Mutations in a minibinder against human proteasome assembly chaperone 3

Our target is human proteasome assembly chaperone 3: MEDTPLVISKQKTEVVCGVPTQVVCTAFSSHILVVVTQFGKMGTLVSLEPSSVASDVSKPVLTTKVLLGQDEPLIHVFAKNLVAFVSQEAGNRAVLLAVAVKDKSMEGLKALREVIRVCQVW

We start from this minibinder: QFKRRIEEIKSSYSKEEGVNISIKILNKKGKRNLLSLSQNKETFLMTVSEKKGGKYQPPSTKFKKPSDKEVTKEDYEYLLKLAKIIAKVIFLQ

The predicted pose of the binder on its target:
Amino acid sequence: MEDTPLVISKQKTEVVCGVPTQVVCTAFSSHILVVVTQFGKMGTLVSLEPSSVASDVSKPVLTTKVLLGQDEPLIHVFAKNLVAFVSQEAGNRAVLLAVAVKDKSMEGLKALREVIRVCQVW
Amino acid sequence: QFKRRIEEIKSSYSKEEGVNISIKILNKKGKRNLLSLSQNKETFLMTVSEKKGGKYQPPSTKFKKPSDKEVTKEDYEYLLKLAKIIAKVIFLQ
């Protein structure tokens, strides 16, 4: 009998567009928890849930909800662009994202995705 | 009989000791988890563990935050809500 770890976690600190940034990814059975912090803040908490149409559509749509913090349209788009690949690669597991990032440019987004990739736990 | 639930929430806040939150959870698989969040003047720590063989075993999610002045009541309220959300969304649903 093997005694396997219940939860796997990885973290990485990088400078992203001049800002010290910490990424932590933790895999649970139903969710991937992704934390992206800058300035010592947890930021906005966003739930990303795959939402399959009952039809034969093969690509699930991610539904986003802001659970904590200011709910604005930009955070929904940013969250999807930042971690949609996580949900897709993790067998359509939902993602719980805590994100504290001021610079939401495409350059910053691409760099953040690379750091999340380094923290792959799925 | 397999009633998944939050079994206990302990929380405290003071300027001297900061924020300390712990939540004991009977999760949807009938296993027990301990979720702990703490924040004081210079450190934020979040740990999640599962009871196995009579012991809670991490993993933990640890953040180092830059030196901060005071932990405010607003920080406490945010962290308490965050801890409850993690418990409900990840372990009960």

Every structure and every change in binding here is a computer prediction, not a laboratory measurement.

The first candidate carries K62→I, and it scores far above the starting design. Position 62 lies in the binder's fifth strand, where lysine only grazes the target's Q11. With isoleucine the binder shifts its pose: the new side chain rests against target T26 and F28, and its backbone forms hydrogen bonds with target S9 and T26. Binder L82 also reaches target M42, while binder V48 leaves target F28. Isoleucine is nonpolar and branches close to the backbone, a shape that favors strands, so it plausibly both covers this patch and helps the backbone pair with the target. This candidate becomes the parent, the design on which further mutations are made.

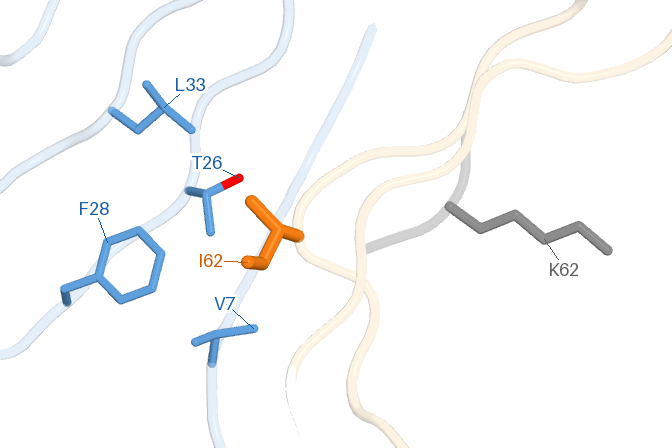
K62→I near target V7, T26, F28 and L33, with the old binder laid onto the new pose, the old side chain gray, the new one orange and the target residues blue. Dashes in these pictures mark polar contacts in a single prediction; some don't hold up in repeat predictions, and the text doesn't count them.

Next comes K69→E, in the loop after that strand, and the modelled interaction gets slightly stronger. The lysine sits close to target K41, positive beside positive. Glutamate makes only light contact with target F39 and K41, but binder D75 now forms a salt bridge with that target lysine. The likely benefit is relief from charge repulsion. We keep E69.

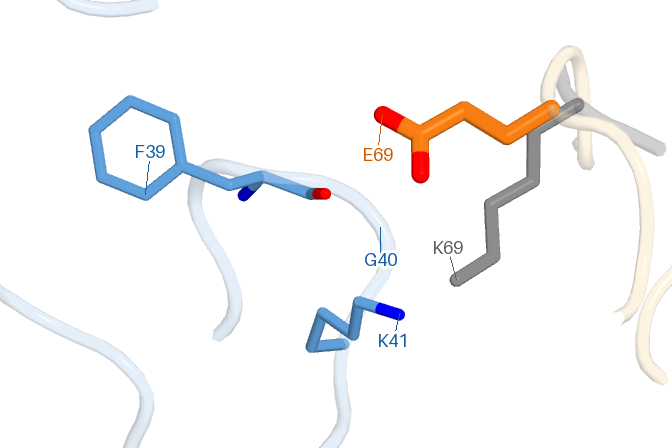
K69→E beside target F39, G40 and K41.

With S60→I, back in the fifth strand, we get a poorer predicted binder than the parent. Serine makes a hydrogen bond to the backbone of target L6, and isoleucine exchanges it for nonpolar contact with target V7. Some contacts appear elsewhere, but binder K64 loses its backbone hydrogen bond to target Q11, and binder F44 leaves target M42. The added packing apparently does not repay those losses, and serine stays.

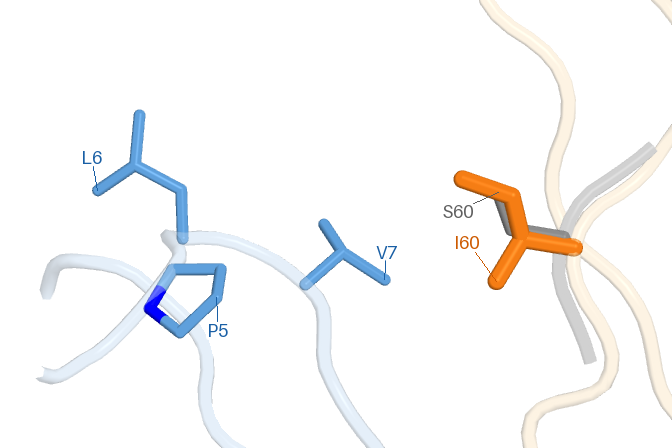
S60→I next to target P5, L6 and V7.

Now take three mutations together, S60→Q/P66→E/E69→D, two in the strand and one in the loop. This candidate scores below the parent. Glutamine 60 lies against target V7 and hydrogen bonds to the backbone of target L6 and V7. However, position 66 gives up its faint contact with target Q22, and the shorter acid at 69 no longer stays near target F39 and K41. Binder I62 also loses its packing with target T26, and binder K64 its bond to target Q11. We cannot assign the decline to any one mutation, and none is kept.

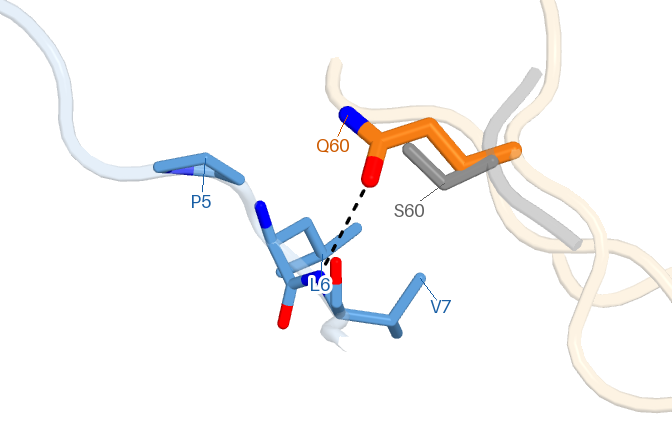
S60→Q with target P5, L6 and V7.

Moving to the binder's helix, L82→F leaves the modelled interaction about the same. Leucine sits against target M42 and L45, and phenylalanine meets the same pair. Around it, binder K65 gains hydrogen bonds to target Q22 and T37, while binder F63 loses touch with target M42. This nonpolar patch seems to accept the larger ring without clearly rewarding it. The parent is unchanged.

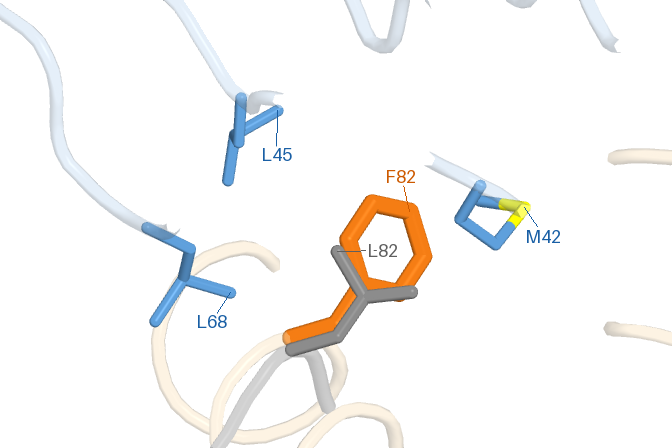
L82→F among target M42, L45 and L68.

One helical turn along, I85→V is predicted to destabilize the complex. Both side chains contact target L45, L67 and L68, so the partners are the same, but valine is one carbon smaller and probably fills the space among these leucines less well. The salt bridge from binder D75 to target K41 also disappears, as does the contact of binder F44 with target M42. We stay with isoleucine.

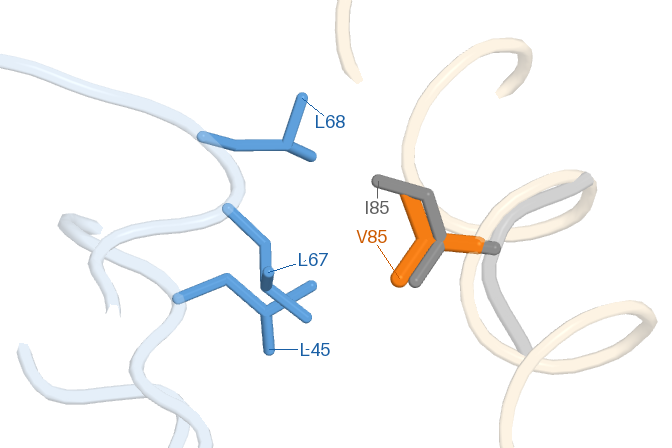
I85→V facing target L45, L67 and L68.

What about I62→L, which changes a side chain's shape at constant size? This candidate is expected to be a far weaker binder. Isoleucine packs against target T26 and F28 and makes backbone bonds to target S9 and T26. Leucine merely brushes target V7, V24, T26 and F28, and those bonds are gone. The losses spread to binder K64's bond with target Q11 and binder Y78's contact with target M42. Since both lysine and leucine fare much worse than isoleucine, we can infer that branching next to the backbone matters here, and that being nonpolar is not enough. I62 remains.

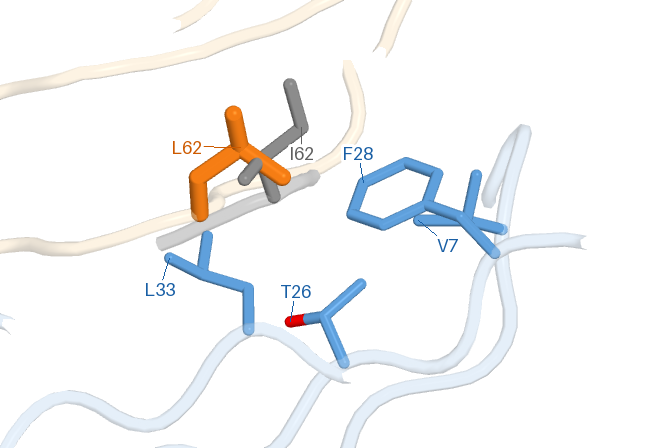
I62→L near target V7, T26, F28 and L33.

Further along the strand, K65→L scores slightly above the parent. Lysine lies against target Q22, and leucine keeps that contact while also reaching target V24. Its neighbor, binder P66, settles against target Q22 too, and binder S60 trades its hydrogen bond for contact with target V7. A nonpolar side chain probably suits the exposed valine better than one with a charged tip. This candidate is the new parent.

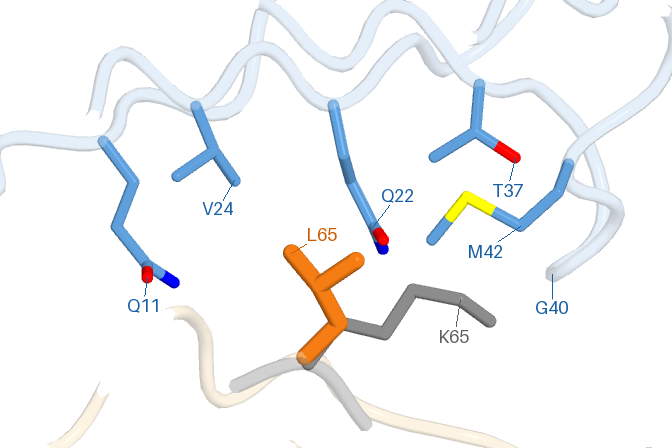
K65→L surrounded by target Q11, Q22, V24, T37, G40 and M42.

The combination F63→N/L82→M/I90→F alters both strand and helix, and the modelled interaction gets much weaker. The small, polar asparagine at 63 still touches target V24 but lacks phenylalanine's contact with target M42. Methionine 82 keeps target M42 and loses target L45. Phenylalanine 90 retains target F28, H31 and L96 and adds L33. Meanwhile, binder I62 loses its backbone bond to target S9. Thinner packing around the target's M42 and L45 is a reasonable explanation, although these mutations cannot be judged separately. All three are dropped.

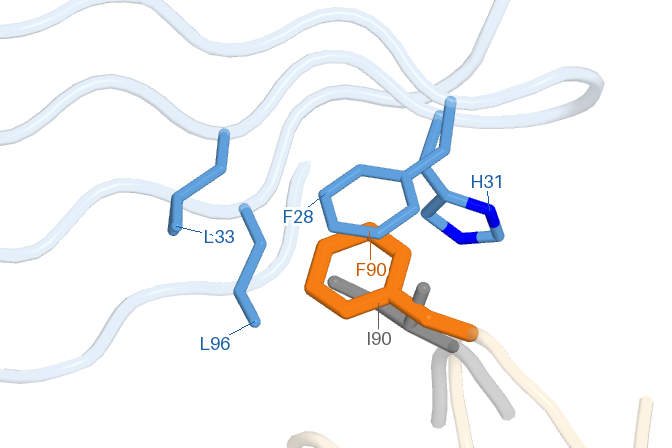
I90→F with target F28, H31, L33 and L96.

On its own, P66→K scores level with the parent. Proline leans against target Q22, whereas lysine makes a backbone hydrogen bond to it, in keeping with its having the amide hydrogen that proline lacks. Salt bridges appear from binder K52 to target E2 and from binder E69 to target K41, while binder I90 loses target L96. These exchanges seem to balance, and the parent keeps its proline.

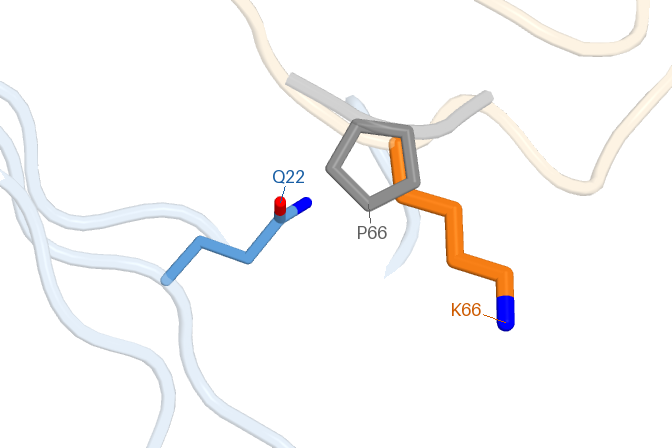
P66→K beside target Q22.

Then we have L65→K/P66→D/K81→D, a far poorer predicted binder. In the parent, L65 contacts target Q22 and V24, P66 contacts target Q22, and K81 in the helix lies against target L68. The mutated binder cannot be placed reliably on the target, so we have no new contacts to interpret. Lysine at 65 undoes a slight gain, and aspartate is generally a poor strand former and too short to offer lysine's nonpolar stem at 81. Any of these could contribute. The candidate is set aside.

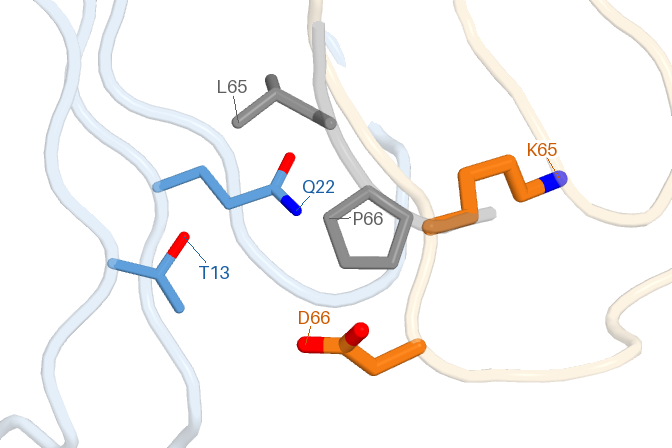
L65→K/P66→D near target T13 and Q22, with the old binder laid onto the new pose.

Another combination, P66→K/S67→N/L82→F, is predicted to stabilize the complex slightly. Lysine 66 again replaces packing against target Q22 with a backbone bond. In the loop, asparagine 67 just reaches target G40, where serine has no lasting contact, and phenylalanine 82 holds the same target M42 and L45 as leucine. Binder E69 now rests against target F39, and binder V89 against target L96. The mutations at 66 and 82 each make little difference alone, and the one at 67 is not tested alone, so the gain belongs to the set. All three pass into the parent.

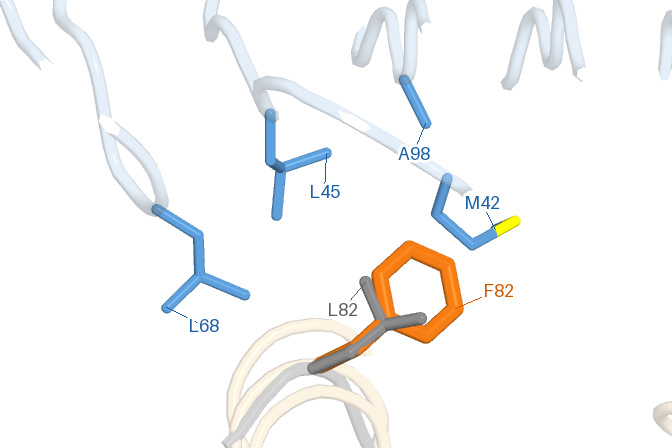
L82→F with target M42, L45, L68 and A98.

Returning to position 60, S60→E is expected to bind about as well as this parent. Serine here only skims target V7. Glutamate lies along target P5 and L6 and hydrogen bonds to the backbone of target L6 and V7, and binder K52 gains a salt bridge to target D3. The contacts do not explain why these additions bring no benefit. We retain serine.

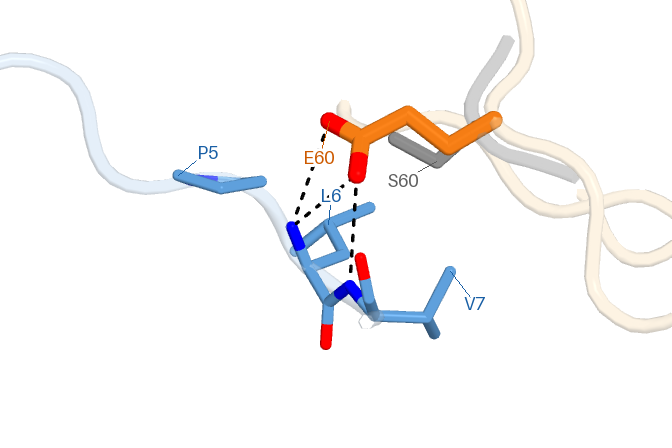
S60→E alongside target P5, L6 and V7.

At the same site, S60→V scores about even with the parent. Valine makes fuller contact with target V7 than serine does. Elsewhere, binder L79 gains contact with target M42 as binder F63 loses it, and binder V89 and I90 lose target L96 and H31, respectively. As with isoleucine, covering the target's V7 appears to offer no net advantage, and valine is not carried forward.

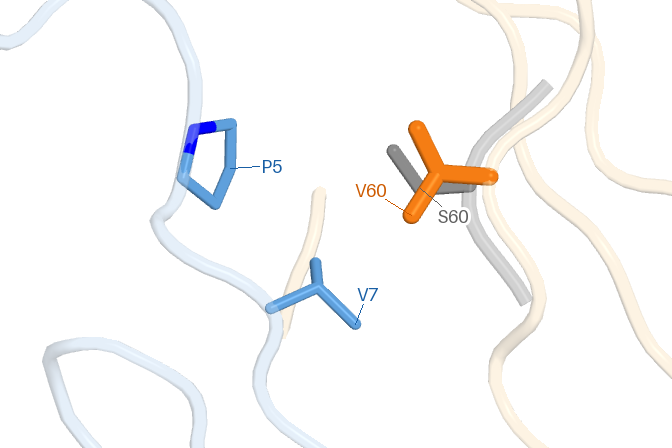
S60→V near target P5 and V7.

If we restore the proline with K66→P, the modelled interaction is essentially unchanged. The backbone hydrogen bond to target Q22 persists, and the proline ring adds packing against that residue. So a bond here evidently need not depend on the amide hydrogen that lysine supplies. The parent keeps K66.

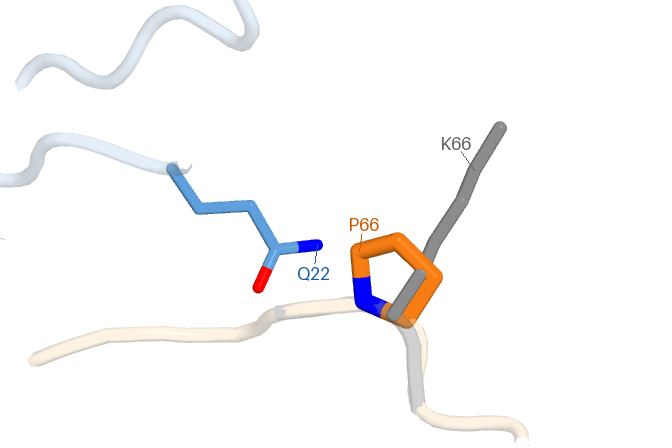
K66→P next to target Q22.

Reversing the charge with K66→E gives neither a better nor a poorer predicted binder. Glutamate makes the same backbone bond to target Q22 as lysine. Binder K29 and K31 gain contacts at the target's amino terminus, while binder F63 and V89 lose target M42 and L96, respectively. With lysine, proline and glutamate faring alike, the side chain at 66 seems to matter little. Lysine stays.

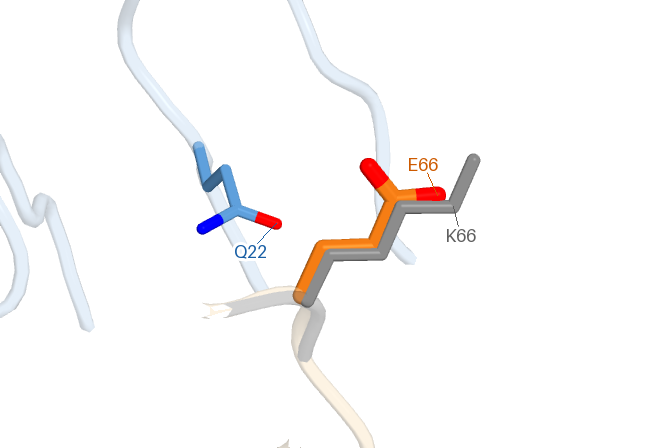
K66→E beside target Q22.

The best design overall is therefore the parent produced by P66→K/S67→N/L82→F. Relative to the start it carries K62→I/K65→L/P66→K/S67→N/K69→E/L82→F, and it is expected to be a far stronger binder.

Here is its sequence: QFKRRIEEIKSSYSKEEGVNISIKILNKKGKRNLLSLSQNKETFLMTVSEKKGGKYQPPSTIFKLKNDEEVTKEDYEYLLKFAKIIAKVIFLQ

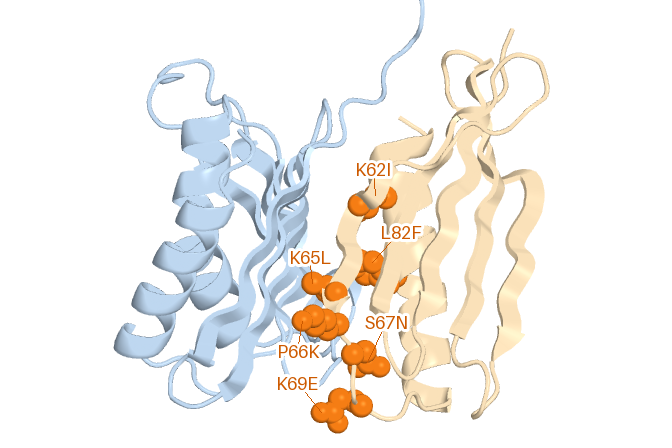
The whole final complex, with the target pale blue, the binder pale orange and the side chains that differ from the start shown as orange spheres.

So what does this target want from a binder? The predictions favor a strand whose backbone, at binder positions 62, 64 and 66, hydrogen bonds to target S9, T26, Q11 and Q22. The clearest preference is for isoleucine at 62, against target T26 and F28. Beside it, binder F63 covers target V24 and M42, and leucine at 65 adds a little by reaching target V24.

The binder's helix supplies the other main surface of this confidently modelled interface, mostly through large nonpolar side chains. Binder Y78 contacts target M42 and L68 and bonds to the backbone of target G43, leucine or phenylalanine at 82 covers target M42 and L45, and binder I85 fits among target L45, L67 and L68. Binder V89, I90 and F91 together cover target F28, H31 and L96. Near target K41, the predictions favor acidic binder residues such as E69 and D75.

They disfavor lysine or leucine at binder position 62, a positive charge at 69 and the smaller valine at 85. They also disfavor the combinations that include asparagine at 63 or aspartates at 66 and 81, though no single cause is isolated there. Position 66 otherwise tolerates quite different side chains, and at 60 nothing tried improves on serine, even when it adds contacts.